# Mutations in a minibinder against a Nonomuraea WXG100 protein

The target was the WXG100 family type VII secretion target from Nonomuraea.

Target sequence: MEVHQKPFRSAATAFETERSDLRGFVAAAAEDLNAIGDFWGGTQEGATFLKGQGGGSGYEAVTGQIIEAIDVLLDAHHEIAARLRLMADNVRVADWAVLAATLSKLPAADPERPIWGTG

Starting binder sequence: MSNFAERLEEVANEIIRRLLRIKPVNEDKLENLDPSSARRPFRRISRILEILIRRFYRLVRRVARRL

Modelled complex:
């Protein structure tokens, strides 16, 4: 019984290709955003918008969390591709814990839900 | 569907679920958003994340069907 190794290798390539394409898309969007400059201005009102009132609540912190989420998702593409390549090489994939650790960089969306489902 | 495909979908669904919650939490954290100055840049950044999530979901679904 021949194992369908080609689907696993093709899928790994698809995830890495998607990662590369998305990275380019994000880089282009970042250039556009940088061109806007410091639109909040140099006033006290602008500083409050950027930094927030108690730390962590301003535009800088909010956009930083979104940027980190983008990086996590791009890293997830790579980690999934790596596991697909292991399957293509008939290496048993039993450990998804590295990917779970990558998710821990994000705040939990619902602290009553585990990172993994109840399966 | 293989055990690997089931595990992939479980992991992907957890990733997507956490990512989809970030936008509402981040909006709740903004206290002094200047509507005329900030809406466009914030929406653009948020839209980037939404596009990435949608493309990731489609790719996972396509791959899982074939495994």
């Amino acid at each position: 019984m021949e194992v369908h190794q080609k689907p696993f290798r093709s899928a790994a390539t698809a995830f890495e290709t998607e990662r590369s394409d998305l990275r380019g898309f994000v880089a282009a969007a970042a250039e556009d955003l940088n061109a806007i400059g410091d639109f909040w201005g140099g006033t006290q009102e602008g500083a409050t918008f950027l930094k927030g009132q108690g730390g962590g609540s301003g535009y800088e912190a909010v956009t930083g969390q979104i940027i980190e989420a983008i990086d996590v998702l791009l890293d997830a593409h790579h980690e999934i591709a790596a596991r697909l390549r292991l399957m293509a090489d008939n290496v048993r994939v039993a450990d998804w814990a590295v990917l779970a650790a990558t998710l821990s960089k994000l705040p939990a969306a619902d602290p009553e839900r585990p990172i993994w489902g109840t399966g | 569907m293989s055990n690997f495909a089931e595990r992939l979908e479980e992991v992907a669904n957890e990733i997507i679920r956490r990512l989809l919650r970030i936008k509402p939490v981040n909006e709740d954290k903004l206290e002094n958003l200047d509507p005329s100055s900030a809406r466009r840049p914030f929406r653009r950044i948020s839209r980037i994340l939404e596009i990435l999530i949608r493309r990731f979901y489609r790719l996972v679904r396509r791959v899982a069907r074939r495994l």

All structures and effects on binding described here were computed, not measured.

## 1. Position 18

The first candidate changed R to Q at position 18, in the binder's first helix, where the arginine lay against target L103. The mutation was predicted to be severely damaging and was dropped. Q18 contacted target S104 instead, and binder F4 lost target R83 and V93. The shorter, neutral side chain may have held this helix less well along its length.

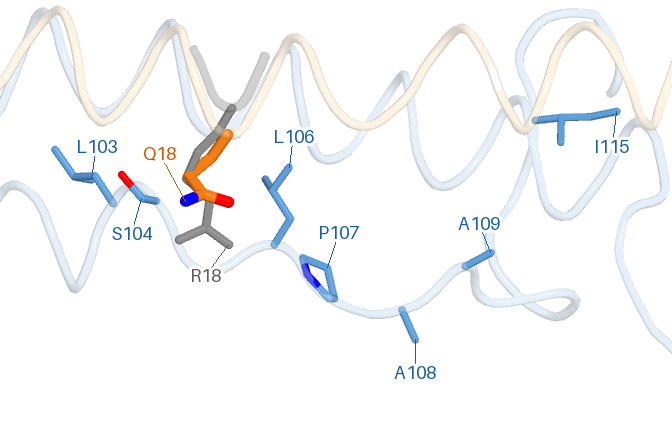
R to Q at position 18, with the old side chain in gray, the new one in orange and target residues, including L103, S104 and L106, in blue. In every panel, a dashed line is a polar contact in that particular model; only those that persist from model to model count as bonds in the text.

## 2. Position 44

In the third helix, binder R44 rested on target L33 and was changed from R to W. Predicted binding was reduced, so the parent was retained. W44 still met target L33, and binder I22 gained target Q65. These contacts did not explain the loss, although the rigid indole may have been too bulky for the site.

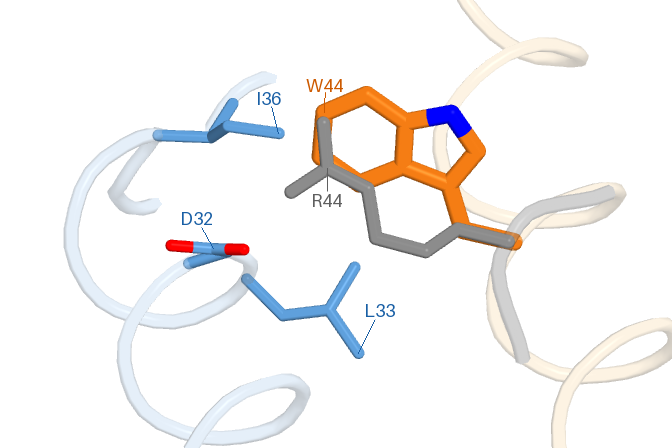
R to W at position 44, beside target D32, L33 and I36.

## 3. Position 17

This candidate changed R to K at position 17, a first-helix residue that only grazed target A109. The mutation was predicted to be tolerated but was not carried forward. K17 made no persistent contact with the target. Exchanging one positive side chain for another at the edge of the interface probably altered little.

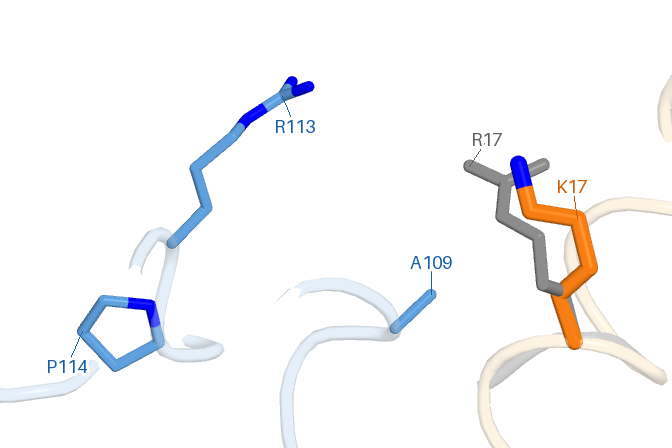
R to K at position 17, near target A109, R113 and P114.

## 4. Position 46

The mutation S to M at position 46 replaced a third-helix serine that had no stable target contact. Predicted binding was essentially unchanged, and the parent stayed. M46 reached target I66 and W116, while binder P41 gained target I36 and binder A38 lost target F39. Any benefit from the added hydrophobic packing may have been offset by the cost of ordering a flexible methionine.

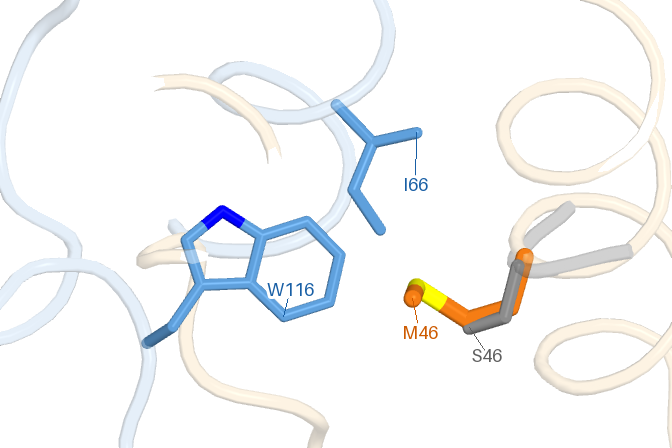
S to M at position 46, with target I66 and W116.

## 5. Positions 4, 18, 49 and 60

Four mutations were combined: F to Y at position 4, R to K at position 18, L to F at position 49 and V to I at position 60. In the first helix, F4 sat among target F8, R83, L84, M87, V93 and W96, and R18 met target L103. In the third, L49 contacted target I66 and A69, and V60 target F15.

The set was expected to reduce affinity and was discarded. Y4 kept only target F8 and M87, and K18 merely brushed target S104 and L106. F49 and I60 retained their partners, but binder L52 lost target L73 and binder F56 lost target F15. The tyrosine hydroxyl may have suited its largely nonpolar site poorly, though no mutation was tested alone.

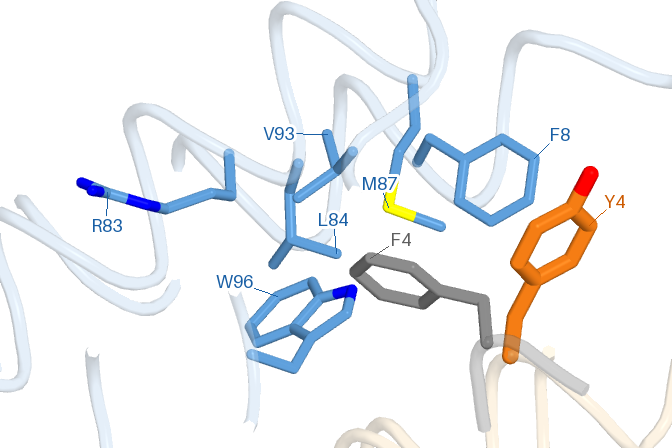
F to Y at position 4, among target F8, L84, M87 and W96.

## 6. Position 18

The arginine lying against target L103 was next truncated, R to A at position 18. The result was a predicted loss, and the parent was kept. A18 contacted target S104, the binder shifted, and its F4 lost target R83 and V93 while its V11 lost target L99. As with glutamine, removing the arginine appeared to loosen the first helix. The contacts did not show why alanine cost less.

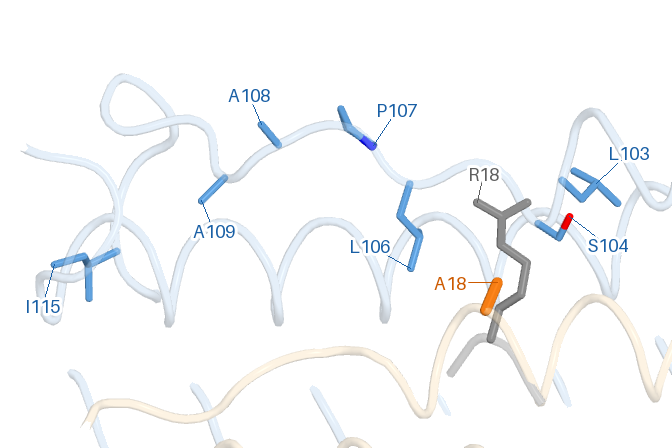
R to A at position 18, near target L103, S104 and L106.

## 7. Position 8

This candidate changed L to R at position 8, where the first-helix leucine packed against target I80. Predicted binding was sharply reduced, and the leucine was retained. The candidate could not be placed reliably on the target, leaving its contacts unknown. A charged group among target F8, I80, M87 and W96 would probably have shed water without finding a compensating partner.

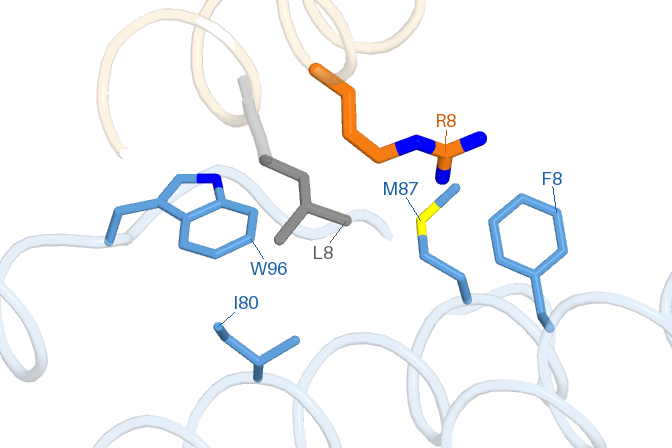
L to R at position 8, superimposed on the parent's pose, with target F8, I80, M87 and W96.

## 8. Positions 14, 29, 32 and 38

The mutations were E to A at position 14, K to E at position 29, N to K at position 32 and A to Y at position 38. Binder E14, in the first helix, lightly touched target L103. In the second helix, K29 grazed target S57 and N32 had no lasting contact, while A38, in the third, lay on target F39.

The combination was predicted to be advantageous and became the parent. In a shifted pose, E29 packed against target T48 and F49, K32 against target E45 and Y38 against target F39, while binder A14 skimmed target A100 and S104. Binder V11, R18 and I22 gained target A100, S104 and Q65, respectively, although F4 lost target R83 and V93 and V11 lost target L99. Closer engagement of the second helix and aromatic packing by Y38 were plausible contributors, but their effects could not be separated here.

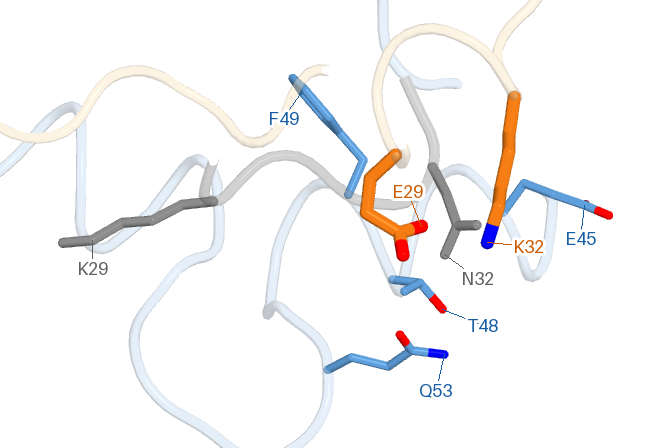
K to E at position 29 and N to K at position 32, with the old binder superimposed on the new pose beside target E45, T48, F49 and Q53.

## 9. Positions 14, 23, 59 and 67

The new parent received A to L at position 14, K to V at position 23, L to I at position 59 and L to M at position 67. Binder A14 had skimmed target A100 and S104, and loop residue K23 target S57, V62 and Q65. Third-helix L59 lay on target A14, F15 and E18, and terminal L67 on target P7 and F8.

A large predicted loss followed, and none was kept. L14 packed against target A100, V23 had no steady partner, and I59 and M67 preserved the earlier contacts. Binder V25 lost target F49 and V62, and binder E29 lost F49, as binder N26, L30 and F42 gained V62. This rearrangement around the loop may have been costly, but could not be traced to one mutation.

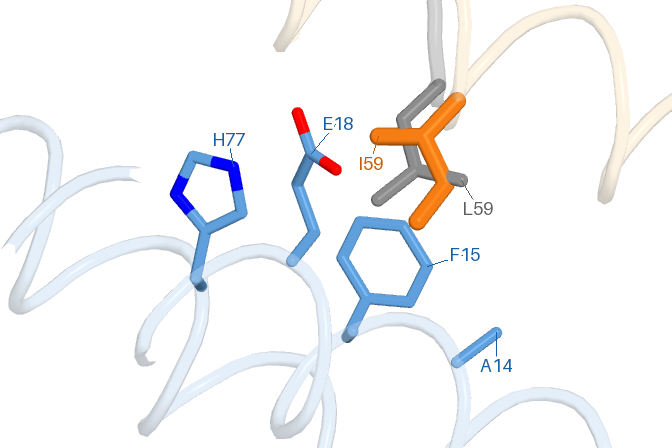
L to I at position 59, with target A14, F15, E18 and H77.

## 10. Position 44

This candidate changed R to I at position 44. In the parent, the arginine lay over target A29 and L33 and formed a salt bridge with target D32. The mutation was expected to enhance affinity and was carried forward.

I44 kept target A29 and L33 without the salt bridge. Binder A14 settled onto target A100, binder I22 exchanged target L106 for I66, and binder N26 formed a backbone hydrogen bond with target S57. Binder L19 and L33 lost target L73 and E45, respectively. A compact aliphatic side chain probably suited this nonpolar patch better than arginine or the tryptophan tried in the earlier parent.

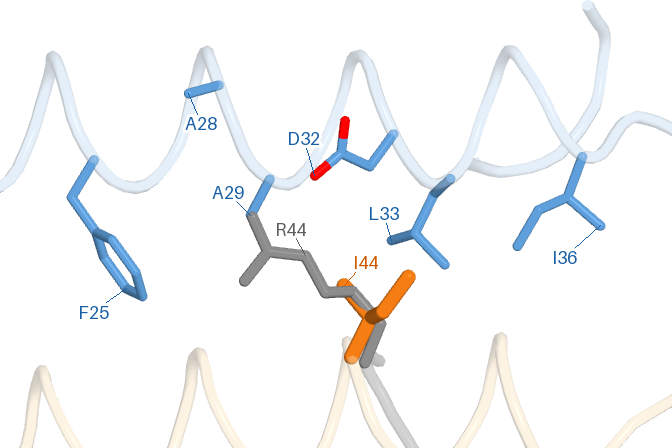
R to I at position 44, beside target A29, D32, L33 and I36.

## 11. Positions 18, 19, 48 and 67

The mutations were R to G at position 18, L to Y at position 19, I to E at position 48 and L to T at position 67. Binder R18 now lay along target V72, S104, K105 and L106 and hydrogen-bonded to the backbone of target L103 and K105. Binder L19 met target A69, I48 met target F25, A29 and W116, and L67 met target P7 and F8.

Predicted binding was greatly reduced, and the parent stood. No dependable binding geometry emerged. Glycine could not supply the arginine's hydrogen bonds, and glutamate brought charge to a hydrophobic patch, so either may have contributed.

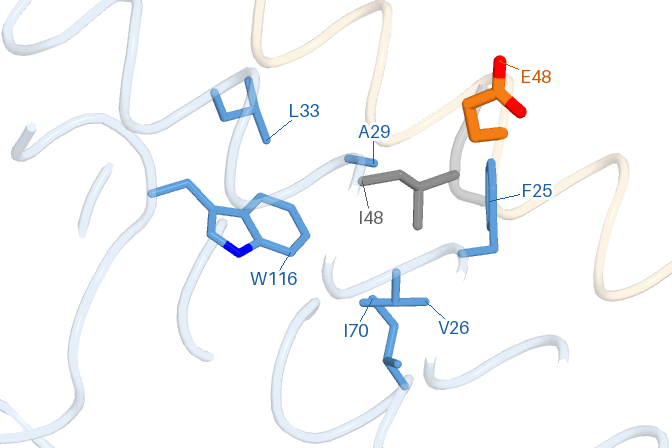
I to E at position 48, superimposed on the parent's pose, with target F25, A29, I70 and W116.

## 12. Position 30

The mutation L to Q at position 30 altered a second-helix residue resting on target F49. It left predicted binding about the same and was not adopted. Q30 still lay on F49, while binder L33 gained target E45 and binder F42 lost target F39. The methylene groups of glutamine apparently supplied enough packing at this site.

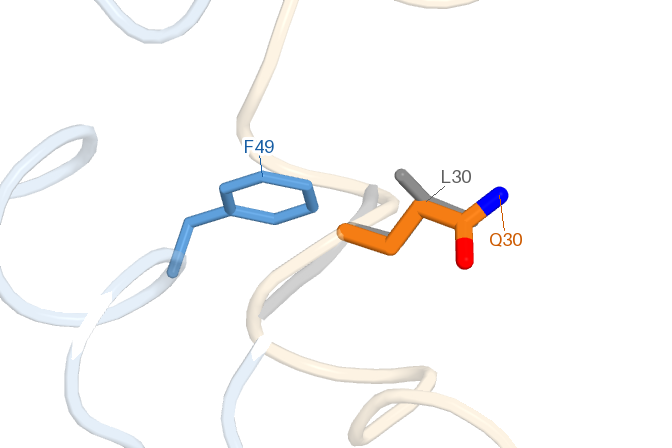
L to Q at position 30, next to target F49.

## 13. Position 29

Changing E to K at position 29 restored the starting residue where the glutamate had packed against target T48. The reversal was predicted to be damaging, so E29 stayed. K29 made only glancing contact with target E45, F49 and Q53. Although binder K32 gained a salt bridge with target E45, binder N26 lost its hydrogen bond to target S57 and binder L33 lost target F49. This suggested that E29 helped seat the second helix and had contributed to the predicted gain of candidate 8.

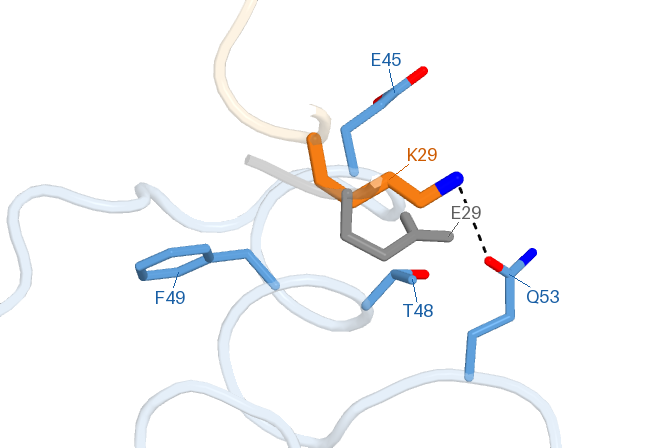
E to K at position 29, with target E45, T48, F49 and Q53.

## 14. Positions 4, 15, 18 and 32

This candidate combined F to W at position 4, I to Y at position 15, R to Y at position 18 and K to Y at position 32. Binder F4 had contacted target L84, M87 and W96, I15 target L73 and L103, and K32 target E45. R18 had engaged target V72 and the stretch from L103 to L106.

Together they were expected to reduce affinity and were set aside. W4 added target F8, Y15 added target L106 and a hydrogen bond to the backbone of target A69, and Y32 kept target E45. Y18 retained only target L106, and binder N26 lost its bond to target S57. Losing the arginine's hydrogen bonds may have outweighed the new packing, although this was not isolated.

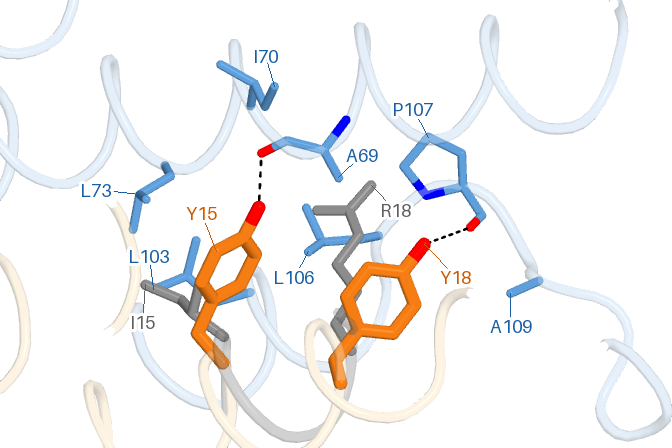
R to Y at position 18 and I to Y at position 15, near target A69, L73, L103 and L106.

## 15. Position 56

The mutation F to V at position 56 replaced a third-helix ring that spanned target L73, H77 and I80. Predicted binding was reduced, and the phenylalanine was kept. V56 reached only L73. Binder R21 gained target L106, but binder R18, L19 and L52 lost target S104, A69 and V26, respectively. Valine was probably too small to fill the site.

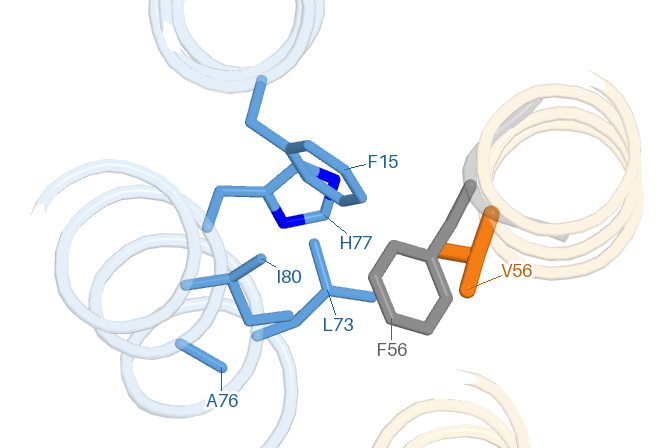
F to V at position 56, with target F15, L73, H77 and I80.

## 16. Positions 10, 14, 33 and 56

The mutations were E to K at position 10, A to T at position 14, L to G at position 33 and F to Y at position 56. Binder E10 had brushed target A100, on which binder A14 rested. The binder's loop residue L33 lay against target W40 and F49, and its F56 against target L73, H77 and I80.

The set was predicted to be highly damaging and was rejected. The modelled complex was too uncertain to assign contacts. Possible causes included the removal of leucine from an aromatic patch and the burial of a hydroxyl at position 56.

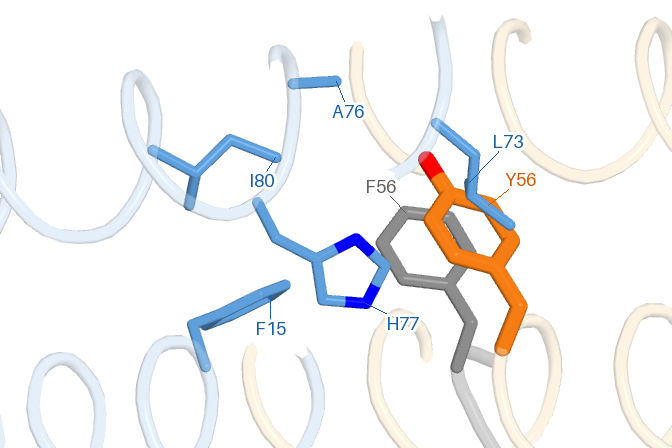
F to Y at position 56, with target L73, A76, H77 and I80.

## 17. Positions 25, 30, 51 and 67

This candidate carried V to P at position 25, L to I at position 30, I to Q at position 51 and L to V at position 67. Binder loop residue V25 had contacted target F49, Y59 and V62, L30 target F49, third-helix I51 target F25, and L67 target P7 and F8.

The outcome was a predicted loss, leaving the parent in place. P25, I30 and Q51 kept the same partners, whereas V67 scarcely reached target F8. Binder F4 gained target F8, and binder R18 lost target S104. Thinner terminal packing, a constrained loop or a polar group on target F25 could each have contributed.

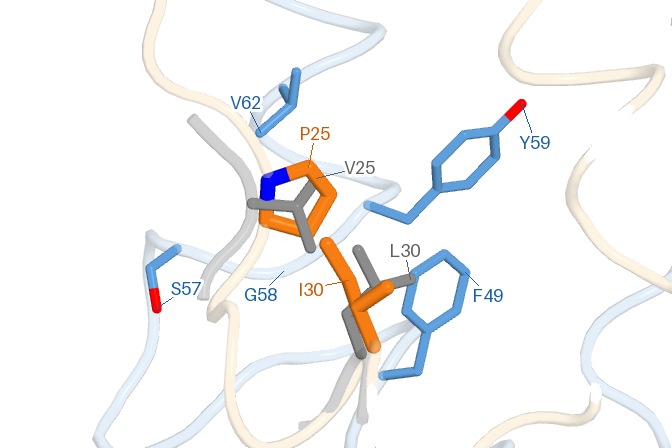
V to P at position 25 and L to I at position 30, with target F49, Y59 and V62.

## The resulting design

Candidate 10 was the best design overall, with a confidently modelled interface and improved predicted binding relative to the start. It carried E to A at position 14, K to E at position 29, N to K at position 32, A to Y at position 38 and R to I at position 44.

Final binder sequence: MSNFAERLEEVANAIIRRLLRIKPVNEDELEKLDPSSYRRPFRIISRILEILIRRFYRLVRRVARRL

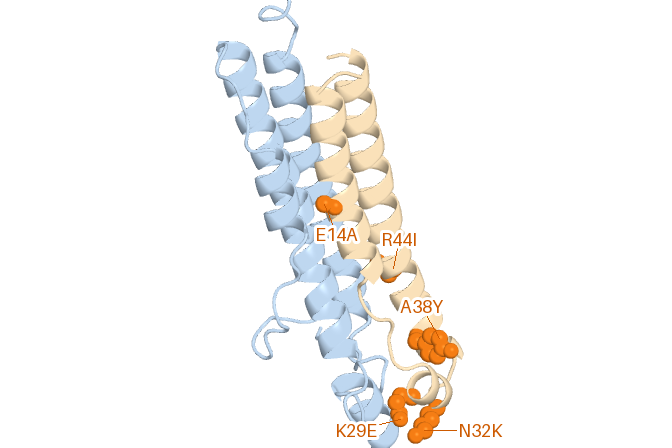
The final complex, with the target in pale blue, the binder in pale orange and side chains that differ from the start as orange spheres.

## What the predictions favored

The predictions favored a long hydrophobic face on the binder's third helix, with a compact aliphatic residue at position 44 against target A29 and L33, and phenylalanine at position 56 against target L73, H77 and I80. Binder I45, I48, L49, L52, L59 and V63 extended that face, and R55 paired with target E18, though none of these was tested alone.

On the first helix, they favored leucine at position 8 against target I80 and arginine at position 18, which hydrogen-bonded to the target backbone at L103 and K105. Between these helices, binder V25 and L33 covered the aromatic patch around target F49, and glutamate was preferred to lysine at position 29. Positions 17, 30 and 46 each tolerated a substitution without predicted benefit.

The predictions argued against replacing R18, placing a positive charge at position 8, shrinking F56 or putting tryptophan at position 44. They also gave no support to pursuing extra contacts or salt bridges for their own sake.